# Designing an antibody Fv against a PemK-like toxin

Our target is a PemK-like, MazF-like toxin of a type II toxin-antitoxin system from Sphingomonas.

Target sequence: MEDEILRGDVVSAAIGSGFGGKPRPFIAVQSDRYPTDRVILVGCTSVIDAQFPFRPVLLPLPTNGLELRCQVMIDIPVSSYRSKISRRIGRLNASELAEIDSALLIVLGFADV

Starting Fv: VH: QVQLQESGGDLVKPGGSLRLSCAASGFDIIFYAMNWVRQAPGKGLEWLSSIRNIAGTTNYADSVKGRFTISRDNAKNSLYLQMNSLRAEDTAVYYCARNLYPFTPLGPLEYWGQGTLVTVSS VL: QSALTQPPSASGSPGQSVTISCTGTSSDVGGFRYVSWYQQHPGKAPKLMIYEVSIRPSGVPDRFSGSKSGNTASLTVSGLQAEDEADYFCSSLASNDNTVFGGGTKLTVL

Every structure and every change in binding you will see is a computed prediction, and none has been measured. Numbering runs sequentially along each chain, with H: marking the binder's heavy chain, L: its light chain, and no prefix the target.

## 1. H:Y101R and H:P105V

We begin with H:Y101R and H:P105V, both in CDR-H3: a large predicted regression from the current lead, which for now is the starting design.

Look at what is being replaced. H:Y101 lies against I48, V57, L59 and R69 in the target's loops, and it hydrogen-bonds to R69. H:P105 only grazes E99. The mutant cannot be placed on the target reliably, so we have no new contacts to read. An arginine would bring positive charge up to R69 and suit the greasy neighbors poorly, but removing a proline could also reshape the loop, and we cannot separate the two effects.

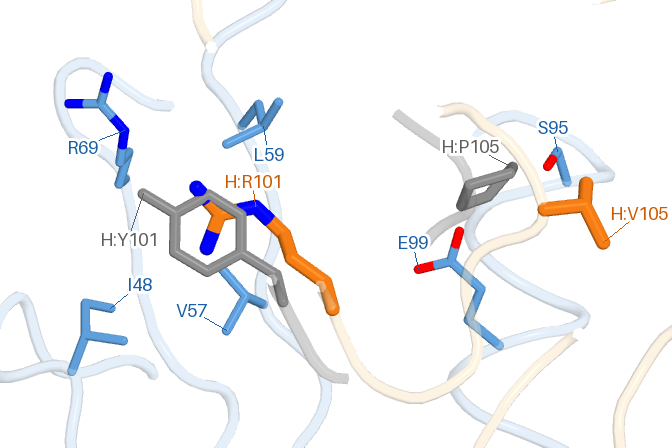
H:Y101R and H:P105V with I48, V57, L59, R69, S95 and E99; in the close-ups, old side chains are gray, new ones orange and target residues blue. Each close-up shows one of several predicted models, with close polar atoms joined by dashes; the description keeps to bonds found in a majority of the models.

## 2. H:F103K and H:P105L

Now we compute H:F103K with H:P105L against the current lead, and the outcome is strongly negative for binding.

H:F103, in CDR-H3, sits between two parts of the target. On one side are loop residues F54, R55 and P56, and on the other is a helix carrying E99, S102, A103 and I106. A flexible, charged lysine is probably a poor stand-in for a ring there. But again we get no trustworthy model of the complex, and H:P105 has changed too, so neither substitution can take the blame yet.

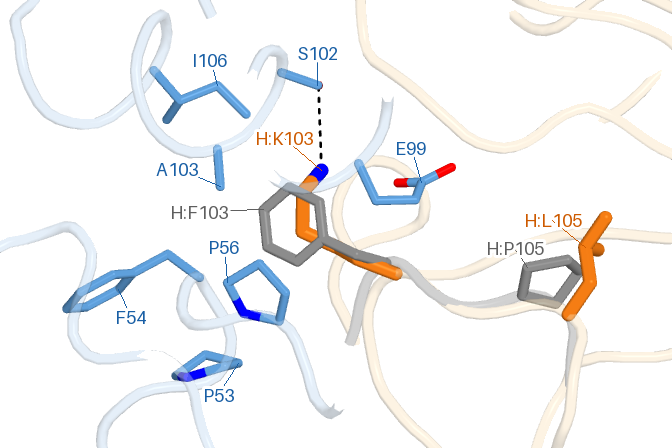
H:F103K and H:P105L with P53, F54, P56, E99, S102, A103 and I106.

## 3. H:T104S

Next comes H:T104S, in the same loop, and it seems not to matter for predicted binding.

The threonine only brushes V57 and E99. Serine, a methyl group smaller, hydrogen-bonds to E99. Elsewhere, L:F32 meets P62 and L:E52 meets L59, while H:R52 loses its salt bridge to E99 and its packing against S95 and E99. The gains and losses may simply cancel. We keep the threonine.

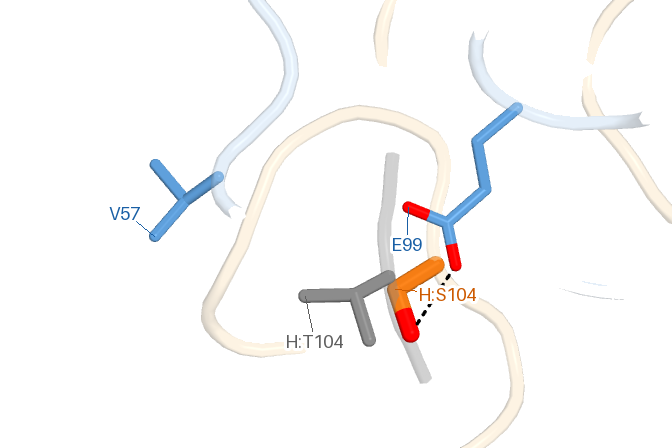
H:T104S with V57 and E99.

## 4. H:F31G and H:Y101E

H:F31G together with H:Y101E gives a large predicted regression from the current lead.

H:F31, in CDR-H1, rests on P53, F54 and I106, and glycine makes no lasting contact in its place. The glutamate does what you might expect and forms a salt bridge with R69. But the tyrosine's contacts with I48, V57 and L59 are gone, and the binder sits on the target differently. It appears that one charge pair cannot pay for two aromatic rings, though we cannot say which ring costs more.

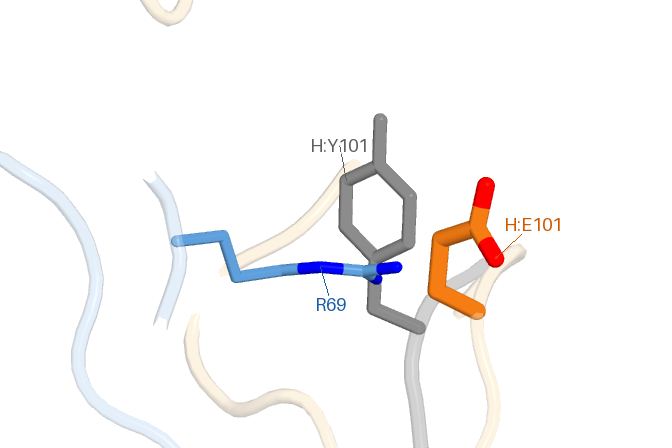
H:Y101E with R69, the old binder laid onto the new pose.

## 5. L:D97S

We move to CDR-L3 for L:D97S, where the computed outcome against the current lead is flat for binding.

The aspartate has only a glancing contact with S95, and the serine has no consistent contact at all. This position is at the fringe of the interface, so presumably its charge contributes little. The lead is unchanged.

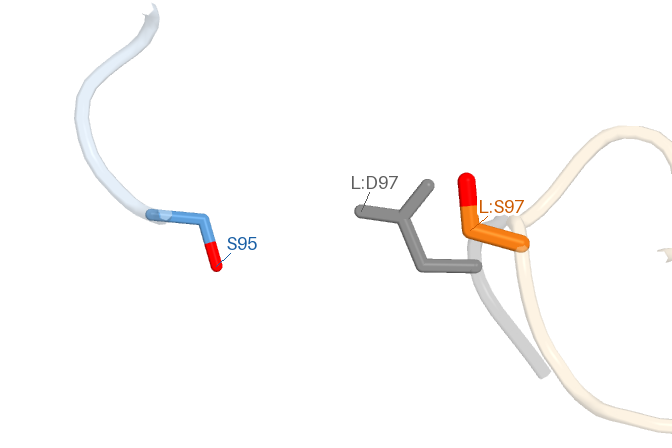
L:D97S with S95.

## 6. H:P102D

Back in CDR-H3, H:P102D seems to hurt predicted binding badly.

This proline rests against P53, and its backbone hydrogen-bonds to the backbone of V57. With aspartate, no dependable binding pose emerges. Proline restricts the backbone, so it may hold the loop in shape for that bond and for the rings on either side, H:Y101 and H:F103. Aspartate would loosen the loop and put a charge in a largely nonpolar spot. Either could explain the result.

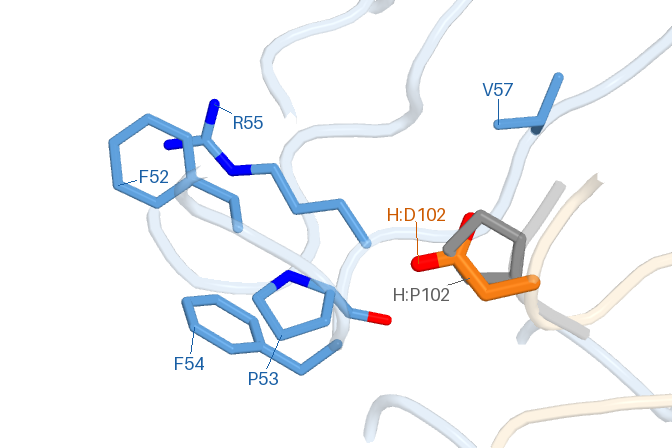
H:P102D with F52, P53, F54, R55 and V57.

## 7. H:Y101D and H:F103K

Take H:Y101D with H:F103K: a predicted regression from the current lead.

Both CDR-H3 rings are now charged residues, and the binder adopts a different pose. The aspartate holds on to nothing in the target. The lysine has left the site between loop and helix, and makes a backbone hydrogen bond to R69. The likely reading is that the original fit depends on nonpolar packing that this pair cannot supply.

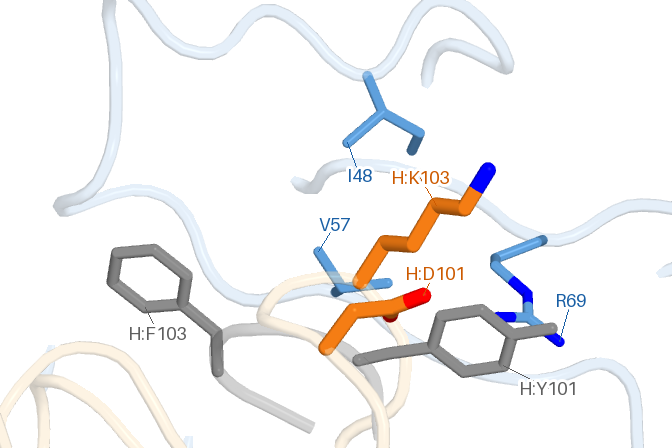
H:F103K and H:Y101D with I48, V57 and R69, the old binder laid onto the new pose.

## 8. L:R33V

For L:R33V, in CDR-L1, the computed binding comes out about level with the current lead.

The arginine leans on P60 and hydrogen-bonds to the backbone of E67, and valine keeps neither contact. We also lose the packing of H:R52 against E99 and the backbone bond between H:P102 and V57. The contacts do not explain why this costs so little. They do caution us against treating every hydrogen bond in a model as essential. The arginine stays.

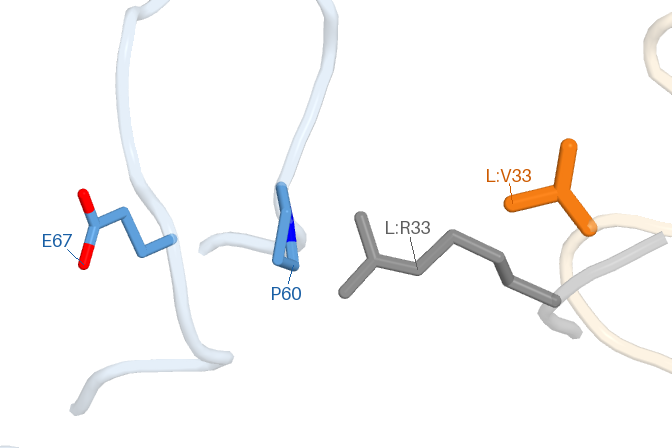
L:R33V with P60 and E67.

## 9. H:F103K

Here is H:F103K on its own, and it seems to do great harm to predicted binding.

The lysine still reaches P56 and E99, but F54, R55, S102, A103 and I106 lose their partner. You might hope that nearby E99 would reward a positive charge, yet no salt bridge appears. With the substitution isolated, we can infer that this site prefers a broad hydrophobic side chain. Why mutant 7, which also carries this lysine, suffers less is unclear, although it sits in another pose.

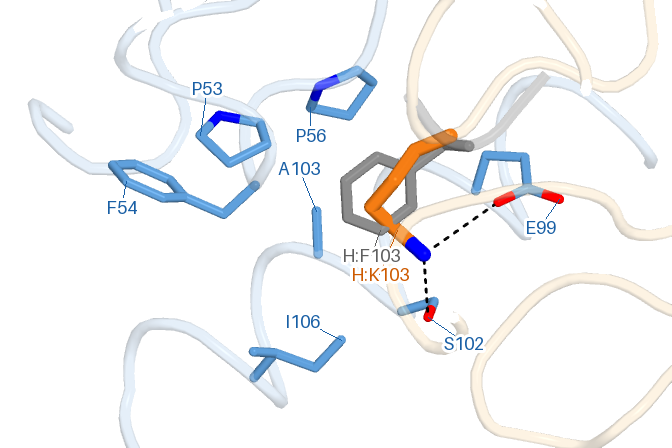
H:F103K with P53, F54, P56, E99, S102, A103 and I106.

## 10. H:I54L and H:L100Q

Now H:I54L in CDR-H2 with H:L100Q in CDR-H3: a predicted improvement on the current lead.

The isoleucine touches S102 and I106 on the target helix. Leucine has the same atoms but branches farther from the backbone, and it adds L105 and A111 to those contacts. Neither the old nor the new residue at H:100 stays in touch with the target, and H:R52 loses its packing against S95. The leucine's wider reach is the visible explanation, but the glutamine could be acting indirectly. We carry both substitutions forward.

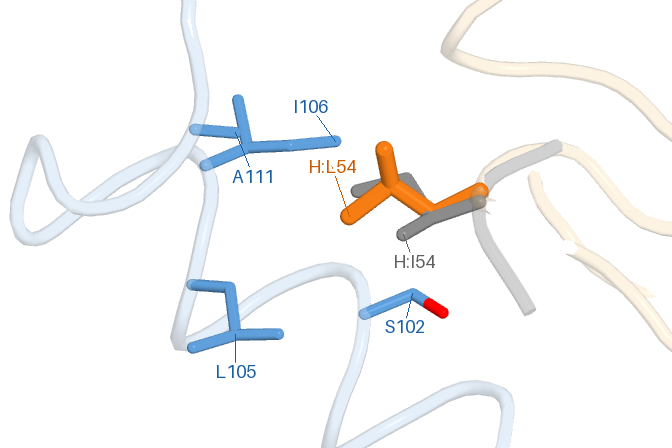
H:I54L with S102, L105, I106 and A111.

## 11. H:L106Y

We compute H:L106Y, in CDR-H3, against this new lead, and the outcome is flat for binding.

The leucine just skims L59 and L61. Tyrosine lies against L61 and E96 and hydrogen-bonds to N93. Nearby, H:T104 gains a hydrogen bond to the backbone of V57 and H:P105 meets S95 and E96, while H:F103 loses R55. So the interface looks busier, with no predicted benefit. Perhaps burying those polar groups costs as much as the contacts return. We keep the leucine.

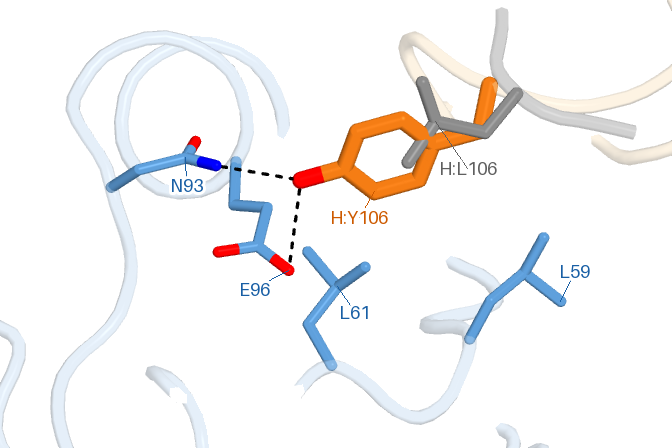
H:L106Y with L59, L61, N93 and E96.

## 12. H:G107S

One residue along, H:G107S seems to help predicted binding.

Glycine and serine both make only faint contact with L59, so the contacts do not account for the gain. Serine allows fewer backbone conformations and may steady CDR-H3, but that is conjecture. This mutant becomes the current lead.

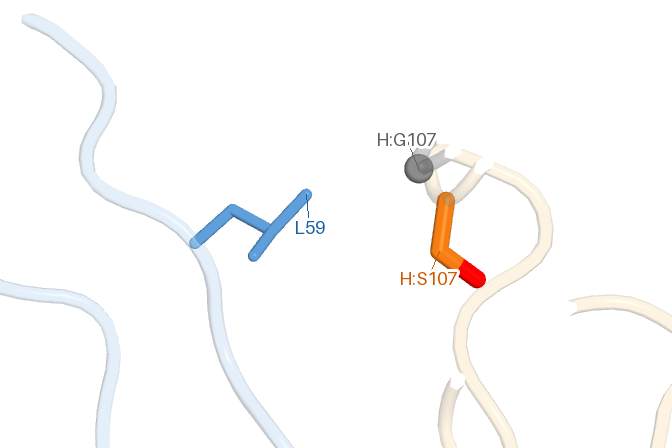
H:G107S with L59.

## 13. H:R52M and H:P105K

Next, H:R52M in CDR-H2 with H:P105K in CDR-H3: a predicted improvement on the current lead.

The arginine has a hydrogen bond to S95 and a salt bridge to E99. Methionine gives up both and simply rests against E99. Now watch its neighbors. H:N53 comes into contact with E99 and hydrogen-bonds to it, and H:L54 gains a backbone hydrogen bond to S102. Meanwhile H:I30 loses I106 and V113, and H:F103 loses R55.

At H:105, the proline's slight touch on E99 goes, and the lysine finds no regular partner. CDR-H2 may be settling more snugly on the helix, or the lysine may offer long-range attraction to this acidic area. We cannot credit either substitution alone, and both go into the lead.

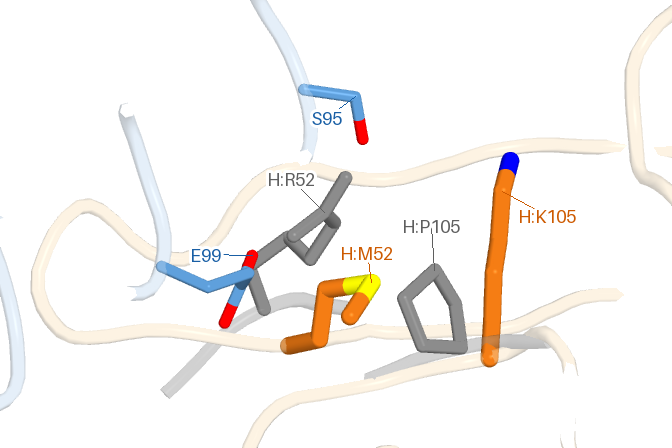
H:R52M and H:P105K with S95 and E99.

## 14. H:L54T

We return to CDR-H2 with H:L54T, and the computed outcome against the current lead is negative for binding.

Threonine keeps contact with S102 and hydrogen-bonds to E99, but it loses L105, I106, A111 and the backbone bond to S102. H:N53 trades its hold on E99 for a hydrogen bond to S102, and H:I30 regains I106. The likely problem is that a short polar side chain leaves the hydrophobic patch poorly covered. We stay with leucine.

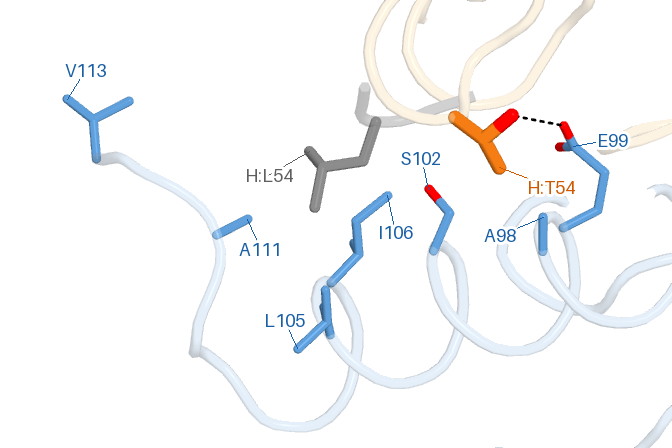
H:L54T with A98, E99, S102, L105, I106, A111 and V113.

## 15. H:L54F and H:Y101F

H:L54F combined with H:Y101F seems to hurt predicted binding.

At H:54, phenylalanine touches the same residues as leucine, but the backbone bond to S102 disappears, and H:N53 no longer packs against E99. At H:101, removing the hydroxyl removes the hydrogen bond to R69, and contact with L59 goes too. A bulkier ring may nudge CDR-H2 out of place, or the hydroxyl may matter, or both. The lead stands.

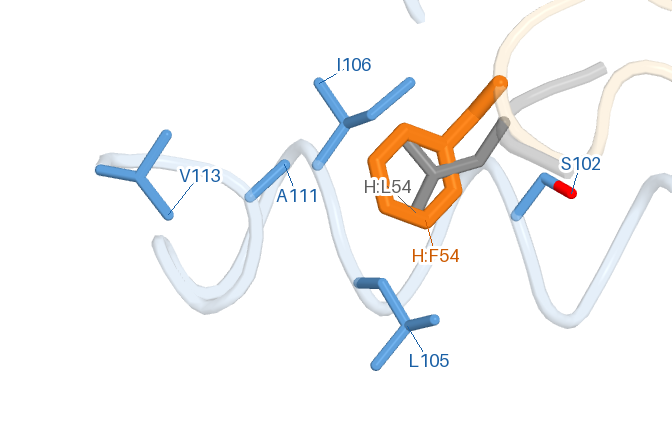
H:L54F with S102, L105, I106, A111 and V113.

## What this target wants from a binder

The best design overall is mutant 13, which carries H:R52M, H:I54L, H:L100Q, H:P105K and H:G107S. Its predicted binding is far better than that of the starting design, and its interface is modelled with confidence.

Final Fv: VH: QVQLQESGGDLVKPGGSLRLSCAASGFDIIFYAMNWVRQAPGKGLEWLSSIMNLAGTTNYADSVKGRFTISRDNAKNSLYLQMNSLRAEDTAVYYCARNQYPFTKLSPLEYWGQGTLVTVSS VL: QSALTQPPSASGSPGQSVTISCTGTSSDVGGFRYVSWYQQHPGKAPKLMIYEVSIRPSGVPDRFSGSKSGNTASLTVSGLQAEDEADYFCSSLASNDNTVFGGGTKLTVL

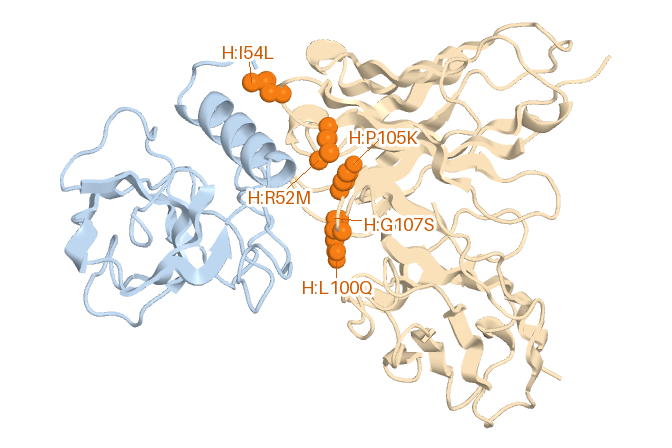
The whole final complex, with the target pale blue, the binder pale orange and the side chains that differ from the start as orange spheres.

So what do the predictions favor? At the center, they favor an intact aromatic, proline, aromatic stretch in CDR-H3. H:Y101 offers a ring to I48, V57 and L59 and a hydrogen bond to R69. H:P102 pairs with the backbone of V57, and H:F103 fills the space between the target's loop and helix. H:F31 adds a ring against P53, F54 and I106, although we never see it changed alone.

Along the helix, they favor a medium-sized aliphatic side chain at H:54, with leucine reaching L105, I106 and A111. E99 can be met by H:M52 and the neutral hydrogen bond of H:N53, without a salt bridge. Serine is preferred to glycine at H:107, while H:Q100 and H:K105 come with gains whose credit is shared.

Around the edge, H:L106, L:F32 and L:Y34 cover the stretch from L59 to P62, and L:E52 pairs with R69. The substitutions at H:104, H:106, L:33 and L:97 change little, so there appears to be some freedom there.

Above all, the predictions argue against putting charge at H:101, H:102 or H:103, even with an opposite charge close by, and against shrinking H:54 to a small polar residue. They favor covering this target's hydrophobic patches with well-fitting side chains first, and placing hydrogen bonds around them.